Designing a minibinder for small nuclear ribonucleoprotein E

The target is small nuclear ribonucleoprotein E from saccharomyceta.

Target sequence: MTGRGGGGGGGRRVLLPPINMIFKLLQTNSTVSIWLYEQIAIRIEGKIRGFDEFMNLVIDDAIEVGQVTKTNETETRRPLGRILLKGDNVSLIQSLSG

Starting binder sequence: SIERYLEELEPIIVELFERVAKVKTYKDLFKVMRRFAERFREELRKRGASKEEVREVIGLILGAALIYKISLQ

This is the structural model for those sequences.
Amino acid sequence: MTGRGGGGGGGRRVLLPPINMIFKLLQTNSTVSIWLYEQIAIRIEGKIRGFDEFMNLVIDDAIEVGQVTKTNETETRRPLGRILLKGDNVSLIQSLSG
Amino acid sequence: SIERYLEELEPIIVELFERVAKVKTYKDLFKVMRRFAERFREELRKRGASKEEVREVIGLILGAALIYKISLQ
């Protein structure tokens, strides 16, 4: 009987069991900043909802953020609502709240 | 149920998360995730999952895998 080992996930001591990790990650999902390949003028902020059947990243409460540049000293923000991003266009995603 | 499918797919989910931890770019991450999505789809259809169940389960797994990758940075 391996309830301790099975329940605790032996090789998983460093990594949560997949089911528990899935629900925890989805429950505590926070706003992220999304950076795009070949696009230096803007980034996207929003909450990861998941993926659609075409493997597009679904972002809720999305905001288009215009980045500060030498010629534009003010960051701009434009609400987009729910958007879809092709994964191939994403270069980096960062959590904004940790 | 969705939870039952997640339990049945656990070995493949573990493999996905282990692979996700090792990729270095988001471009490669999405390639890996696309390949695993096809594996999940095949396994779910073999188990009689409806089209809606397939979409939901895959969406949950891939969404969590992405959030996991972000947490490692």
């Amino acid at each position: 009987m391996t309830g301790r080992g099975g329940g605790g996930g032996g090789g998983r001591r460093v990594l949560l069991p997949p089911i528990n990790m899935i629900f925890k990650l989805l429950q505590t999902n926070s706003t992220v900043s999304i950076w795009l390949y070949e696009q230096i003028a803007i980034r996207i902020e929003g909450k990861i909802r998941g993926f659609d059947e075409f493997m597009n990243l679904v972002i809720d409460d999305a905001i288009e953020v215009g980045q500060v540049t030498k010629t534009n000293e003010t960051e701009t923000r434009r609400p987009l609502g729910r958007i879809l991003l092709k994964g191939d266009n994403v270069s980096l995603i960062q959590s904004l709240s940790g | 149920s969705i939870e039952r499918y997640l339990e049945e797919l656990e070995p493949i989910i573990v493999e996905l998360f282990e692979r996700v931890a090792k990729v270095k770019t988001y471009k490669d991450l999405f390639k890996v995730m696309r390949r695993f999505a096809e594996r999940f789809r095949e396994e779910l259809r073999k188990r009689g999952a409806s089209k809606e169940e397939v979409r939901e389960v895959i969406g949950l797994i891939l969404g969590a895998a992405l959030i996991y990758k972000i947490s490692l940075q």

Every structure here is computed, and every binding outcome is inferred from those structures, with nothing measured.

Step 1 makes Y26F/L66F/I67L in the starting design, our initial template. Binder Y26, in helix 2, lies along target residues V90 to I93 and hydrogen bonds to the I93 backbone. In helix 3, L66 touches the target's I48, F51, L57 and I93, while I67 touches its L25, L26, N29 and I48. Computed binding goes down sharply, and the template stays. The mutant cannot be placed on the target with confidence, so there are no new contacts to read. Removing a hydroxyl while reshaping two packed side chains may disturb the fit, even though the new residues are all hydrophobic.

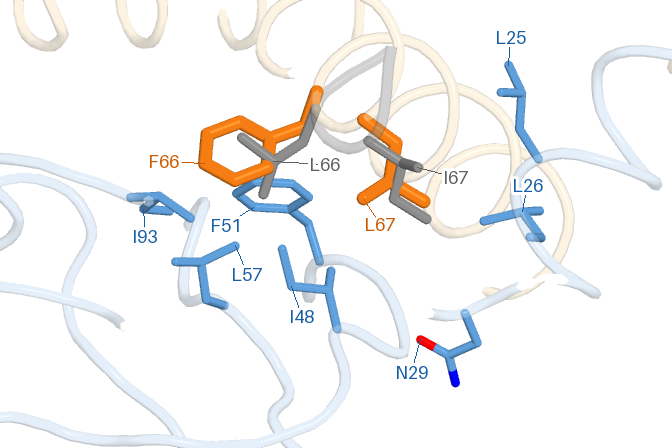
L66F and I67L near target L25, L26, I48, F51 and I93, with old side chains gray, new ones orange and target residues blue. Here and below, any dashes link polar atoms that lie close in one sampled model; the description keeps to bonds found in a majority of the models.

Step 2 is V14L/L62F/L66M. Binder V14, in helix 1, only grazes target P18. L62, in helix 3, rests on target F51 and M55, and L66 fills the neighboring hydrophobic patch. The mutant is expected to be a weaker binder and is set aside. L14 reaches target L16 and F62 keeps the same partners, but M66 lets go of target I48 and L57. A flexible methionine may fill this patch less well than a branched leucine, though its effect is not isolated.

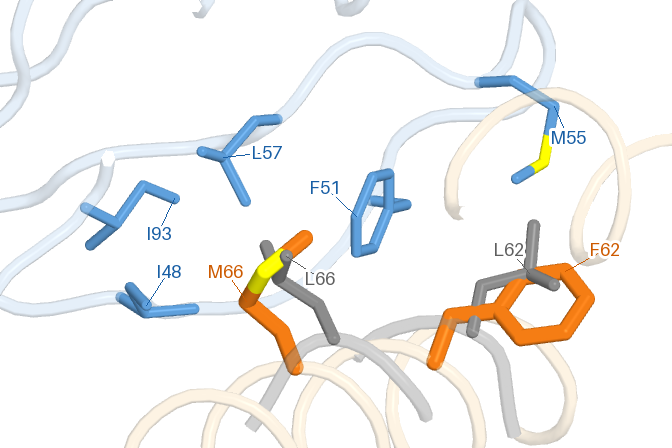
L66M and L62F with target I48, F51, M55, L57 and I93.

Step 3 introduces E3V/G63F/S71Q. Binder E3 in helix 1 and S71 in helix 3 have no lasting target contact, and G63, also in helix 3, just brushes target G50 and F51. The result is a predicted gain, and this design becomes the template. V3 now meets target I19, F63 spreads over target L26, I48, R49 and G50, and Q71 hydrogen bonds to target T28. Two facing glycines can leave room for a ring, and glycine is also a poor helix former, so F63 plausibly helps twice over. All three mutations add contacts, however, and none can claim the gain alone.

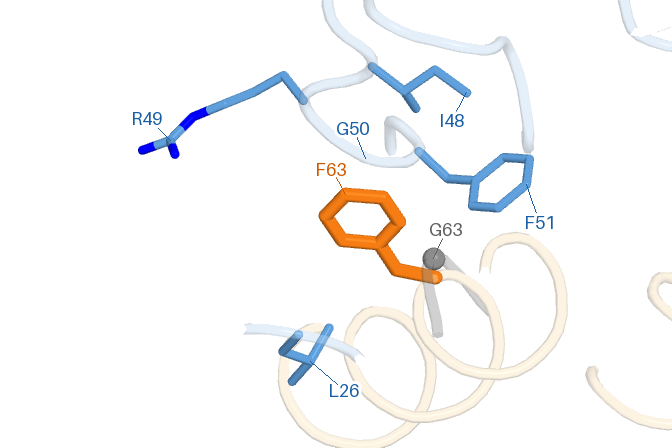
G63F with target L26, I48, R49, G50 and F51.

Step 4 tries F17M/F30E. Binder F17, in helix 1, lies against target M21 and L25, while F30, in helix 2, covers target F51, L57, G87 and V90. Predicted binding is weaker, so neither mutation is kept. M17 makes only glancing contact with target I22 and L25. E30 touches target M55 but sits close to the like charge of target D88, and binder Y26 loses its hydrogen bond. Charge repulsion and reduced hydrophobic cover are both likely costs.

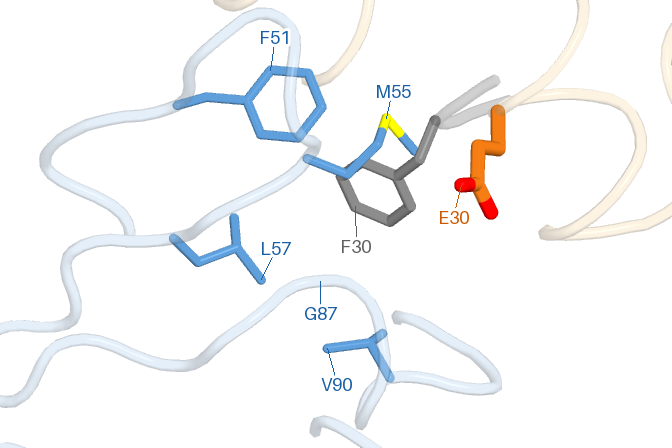
F30E with target F51, M55, L57, G87 and V90.

Step 5 pairs Y26A/Y68Q. Binder Y26 still lines the target stretch from V90 to I93, and Y68, in helix 3, leans on target M21 and L25. A large predicted loss follows, leaving the template as it is. No reliable bound arrangement emerges. Alanine is much smaller than tyrosine and glutamine more polar, so the pair probably strips packing from two separate parts of the interface.

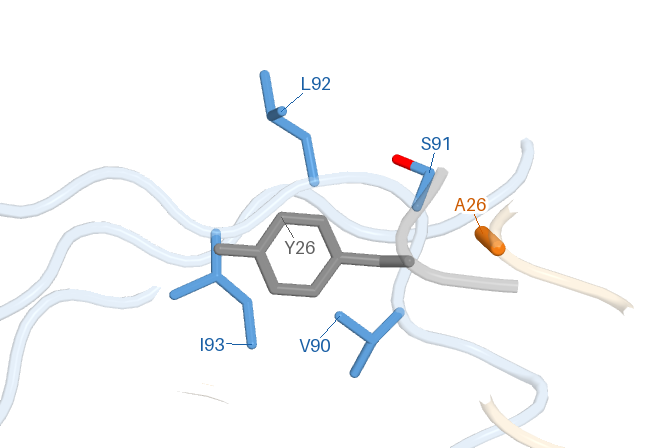
Y26A with target V90, S91, L92 and I93.

In step 6 the mutations are E10V/F30L/Y68L. Binder E10, in helix 1, touches target P18, F30 sits on the patch around target F51, and Y68 contacts target M21 and L25. Computed binding hardly moves, and the template is retained. V10 and L68 keep their predecessors' partners, while L30 settles on target M55 and G87. Binder Y26 loses its hydrogen bond, but binder R41 gains a salt bridge to target E53. Smaller hydrophobic residues seem tolerable in this combination, perhaps because gains and losses cancel.

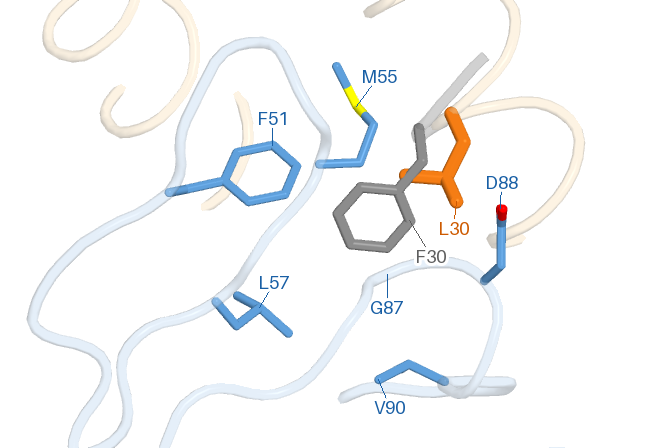
F30L with target F51, M55, L57, G87, D88 and V90.

Step 7 changes helix 2 with Y26V/K27D/M33I. Besides Y26 on the target's V90 to I93, this involves binder K27, which skims target Y37 and V90, and M33, which rests on target F51 and M55. Predicted binding is much weaker, and the mutations are dropped. The model gives no dependable complex to inspect. Valine and isoleucine branch close to the backbone and suit helices less well than methionine, and K27D reverses a charge, but which change matters is unresolved.

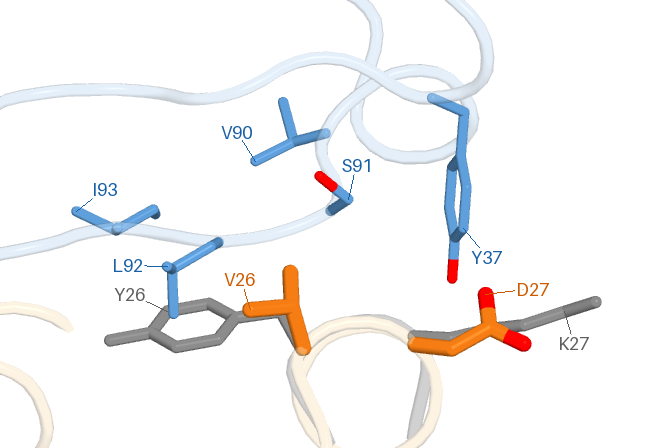
Y26V and K27D with target Y37 and V90 to I93.

Step 8 makes E10W/E42K. Binder E10 contacts target P18, whereas E42, in helix 2, has no regular partner on the target. Computed binding goes up, and both mutations enter the template. W10 stays on P18, and K42 remains without a target contact. Elsewhere, binder R41 forms a salt bridge with target E53 and binder I58 also meets E53, although a few hydrophobic contacts slip away. An indole offers proline a broad surface to stack against, and replacing two glutamates may ease the approach to the target's acidic residues. Either effect could contribute.

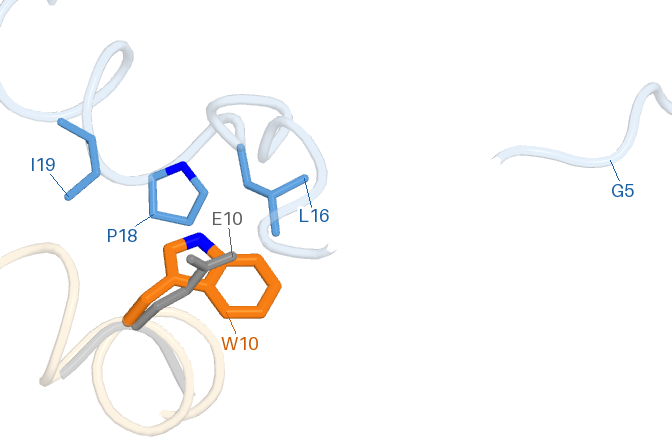
E10W with target G5, L16, P18 and I19.

Step 9 is Y26V/K27Y/A37R, all in helix 2. In this template, binder Y26 contacts target S91, L92 and I93 and retains its hydrogen bond. K27 only grazes target Y37, as A37 does target E53. Predicted binding is essentially unchanged, so the template stands. V26 touches target V90, S91 and L92, Y27 remains marginal, and R37 lies against target E53 and hydrogen bonds to its backbone. That new link may offset the lost tyrosine. Notice that Y26V also appears in step 7, so its consequences seem to depend on the surrounding sequence.

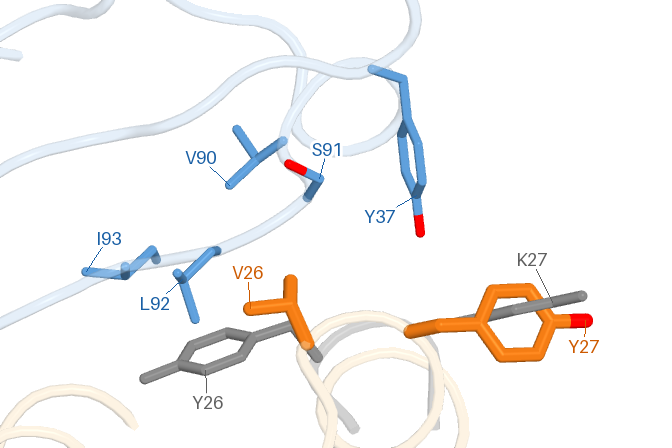
Y26V and K27Y with target Y37 and V90 to I93.

Step 10 tests F30I/F63D. Binder F30 now contacts target F51, M55 and G87, and F63 spans target L26 and I48 to F51. This design is expected to be a far weaker binder and is discarded. I30 keeps F51 and M55. D63 touches G50 and hydrogen bonds to the F51 backbone, but gives up target L26, I48 and R49, while binder Y26 shifts and loses its own hydrogen bond. A short, charged side chain probably pays a heavy price for shedding water on a surface that a ring covers well.

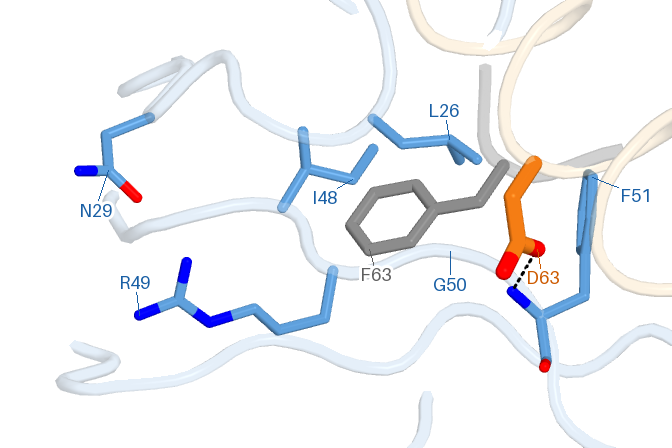
F63D with target L26, N29 and I48 to F51.

Step 11 alters helix 3 with R55Y/F63Y/I70V. Binder R55 scarcely reaches target E53, F63 occupies its site over target G50, and I70 contacts target I93 and S95. Computed binding goes down, and the template is unchanged. Y55 meets target D52 and E53 and hydrogen bonds to the F51 backbone, Y63 hydrogen bonds to the target I48 backbone, and V70 keeps the same partners. Meanwhile, binder R41 and I58 both lose target E53. New hydrogen bonds need not pay off, since they replace bonds to water and may come at the expense of other contacts.

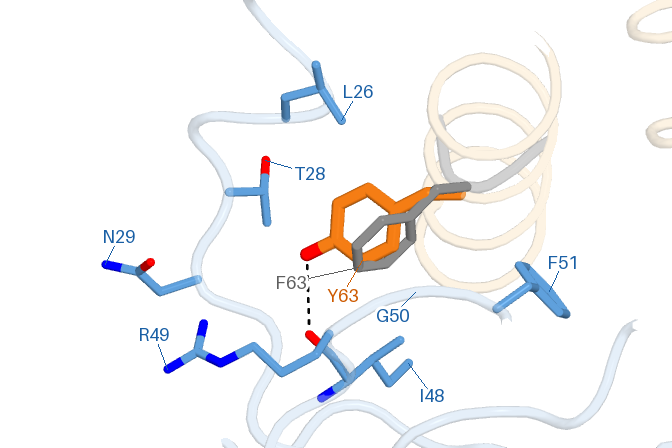
F63Y with target L26, T28, N29 and I48 to F51.

Step 12 combines Y26I/L62I. Binder Y26 lies on target S91 to I93, and L62 touches target F51 and E53. The pair brings a predicted loss and is not carried forward. I26 contacts target V90, S91 and I93 but has no hydroxyl for hydrogen bonding. I62 adds target D52, while binder I58 leaves target E53 and binder I67 leaves target L26. Losing the hydrogen bond without a replacement may contribute, as may the altered fit of helix 3.

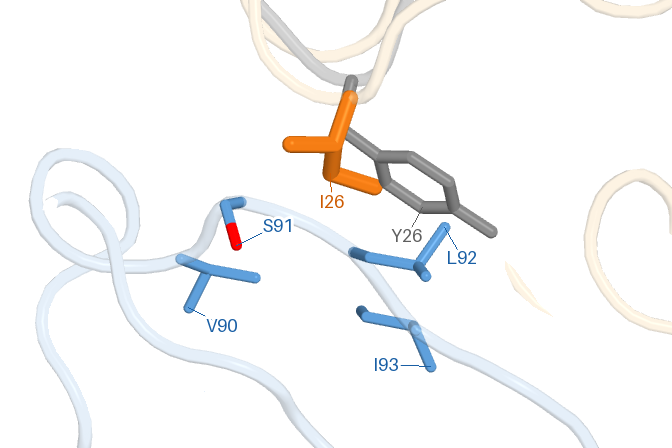
Y26I with target V90, S91, L92 and I93.

Step 13 makes I13V/Y68W. Binder I13, in helix 1, is only in light contact with target I22, and Y68 rests on target L25. There is no appreciable change in computed binding, and we keep the template. V13 has no persistent target contact, and W68 still rests on L25. The larger ring finds no additional partner, which suggests that extra bulk has little to offer here.

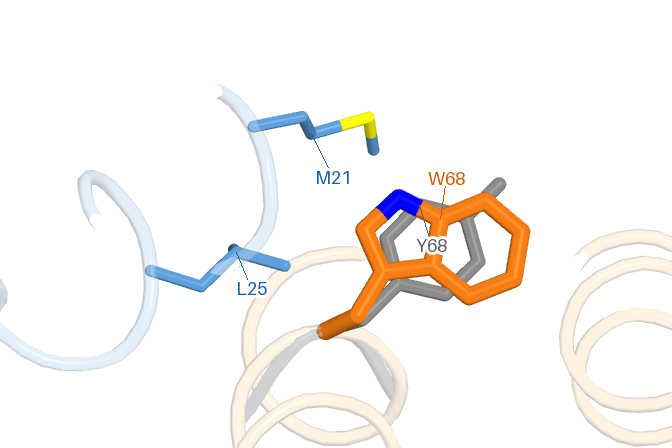
Y68W with target M21 and L25.

Step 14 is E7D/F30N/I70L. Binder E7, in helix 1, forms a salt bridge with target R13. F30 covers target F51, M55 and G87, and I70 touches target I93 and S95. Predicted binding is far weaker, and all three are rejected. D7 loses the salt bridge, N30 holds only M55, and L70 holds only I93. The hydrogen bonds of binder Y26 and Q71 also disappear. Aspartate may be too short to reach the arginine, and asparagine too polar for the F51 patch.

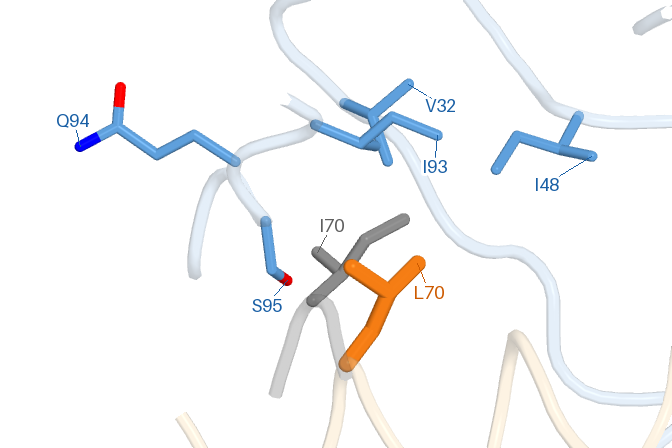
I70L with target V32, I48, I93, Q94 and S95.

Step 15 introduces M33L/A64L/I67V. Binder M33 contacts target F51 and M55. On helix 3, A64 sits against target I22 and L25, and I67 against target L25, L26 and N29. The predicted loss is large, so the template remains. L33 keeps only F51, V67 keeps only L25, and L64 adds target L26, while the salt bridge from binder R41 is lost. A leucine in the space of an alanine may push the helices apart, just as the shorter valine withdraws from the target.

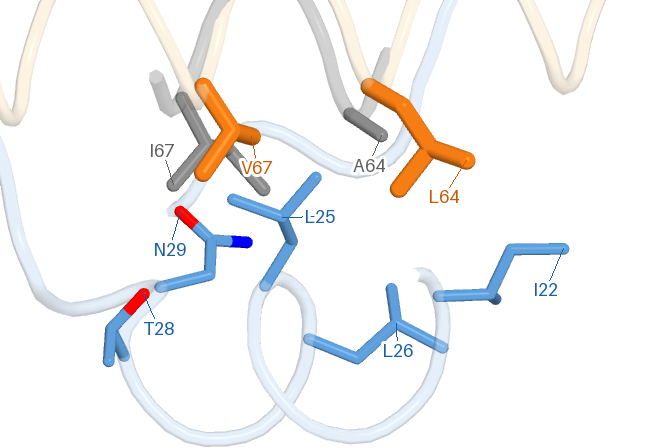
A64L and I67V with target I22, L25, L26, T28 and N29.

Step 16 changes the binder's C-terminal end with Q71M/Q73L. Q71 hydrogen bonds to target T28, and Q73, just beyond helix 3, to the target I93 backbone. Computed binding goes down, and the glutamines stay. M71 merely brushes T28, and L73 finds no stable partner. These hydrophobic side chains apparently give up the amides' hydrogen bonds without gaining useful packing.

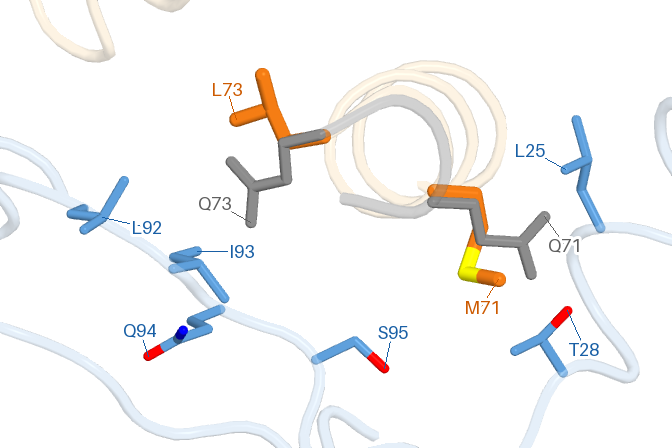
Q73L and Q71M with target L25, T28 and L92 to S95.

The best design overall is the template from step 8, carrying E3V/E10W/E42K/G63F/S71Q. It is expected to be a much stronger binder than the starting design, and its interface is predicted with confidence.

Final binder sequence: SIVRYLEELWPIIVELFERVAKVKTYKDLFKVMRRFAERFRKELRKRGASKEEVREVIGLILFAALIYKIQLQ

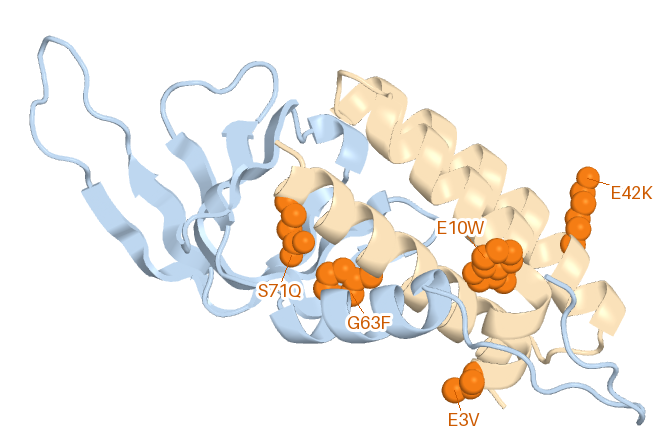
The final complex, with the target pale blue, the binder pale orange and side chains that differ from the start as orange spheres.

The predictions favor a hydrophobic center of closely fitted side chains. Binder F30, M33, L62 and L66 gather around target F51, and I70 covers target I93. Binder F63 lies over target L26 and I48 to F51, while F17, A64 and I67 meet the target helix around L25 and W10 covers target P18. Position 30 appears to need hydrophobic character, with leucine tolerated in one combination, and position 68 seems to accept several hydrophobic shapes.

Around this center, the predictions favor polar groups with specific partners: binder Y26 and Q73 for the target I93 backbone, Q71 for target T28, and E7, R34 and R41 for target R13, D88 and E53, respectively. They disfavor designs with acidic or small polar residues at binder position 30, aspartate at 63, added bulk at 64 with less at 67, or hydrophobic replacements for the terminal glutamines. Tyrosine is the safest choice at binder position 26, although valine is tolerated alongside Y27 and R37. Because the mutations all come in groups, these preferences describe combinations more securely than single residues.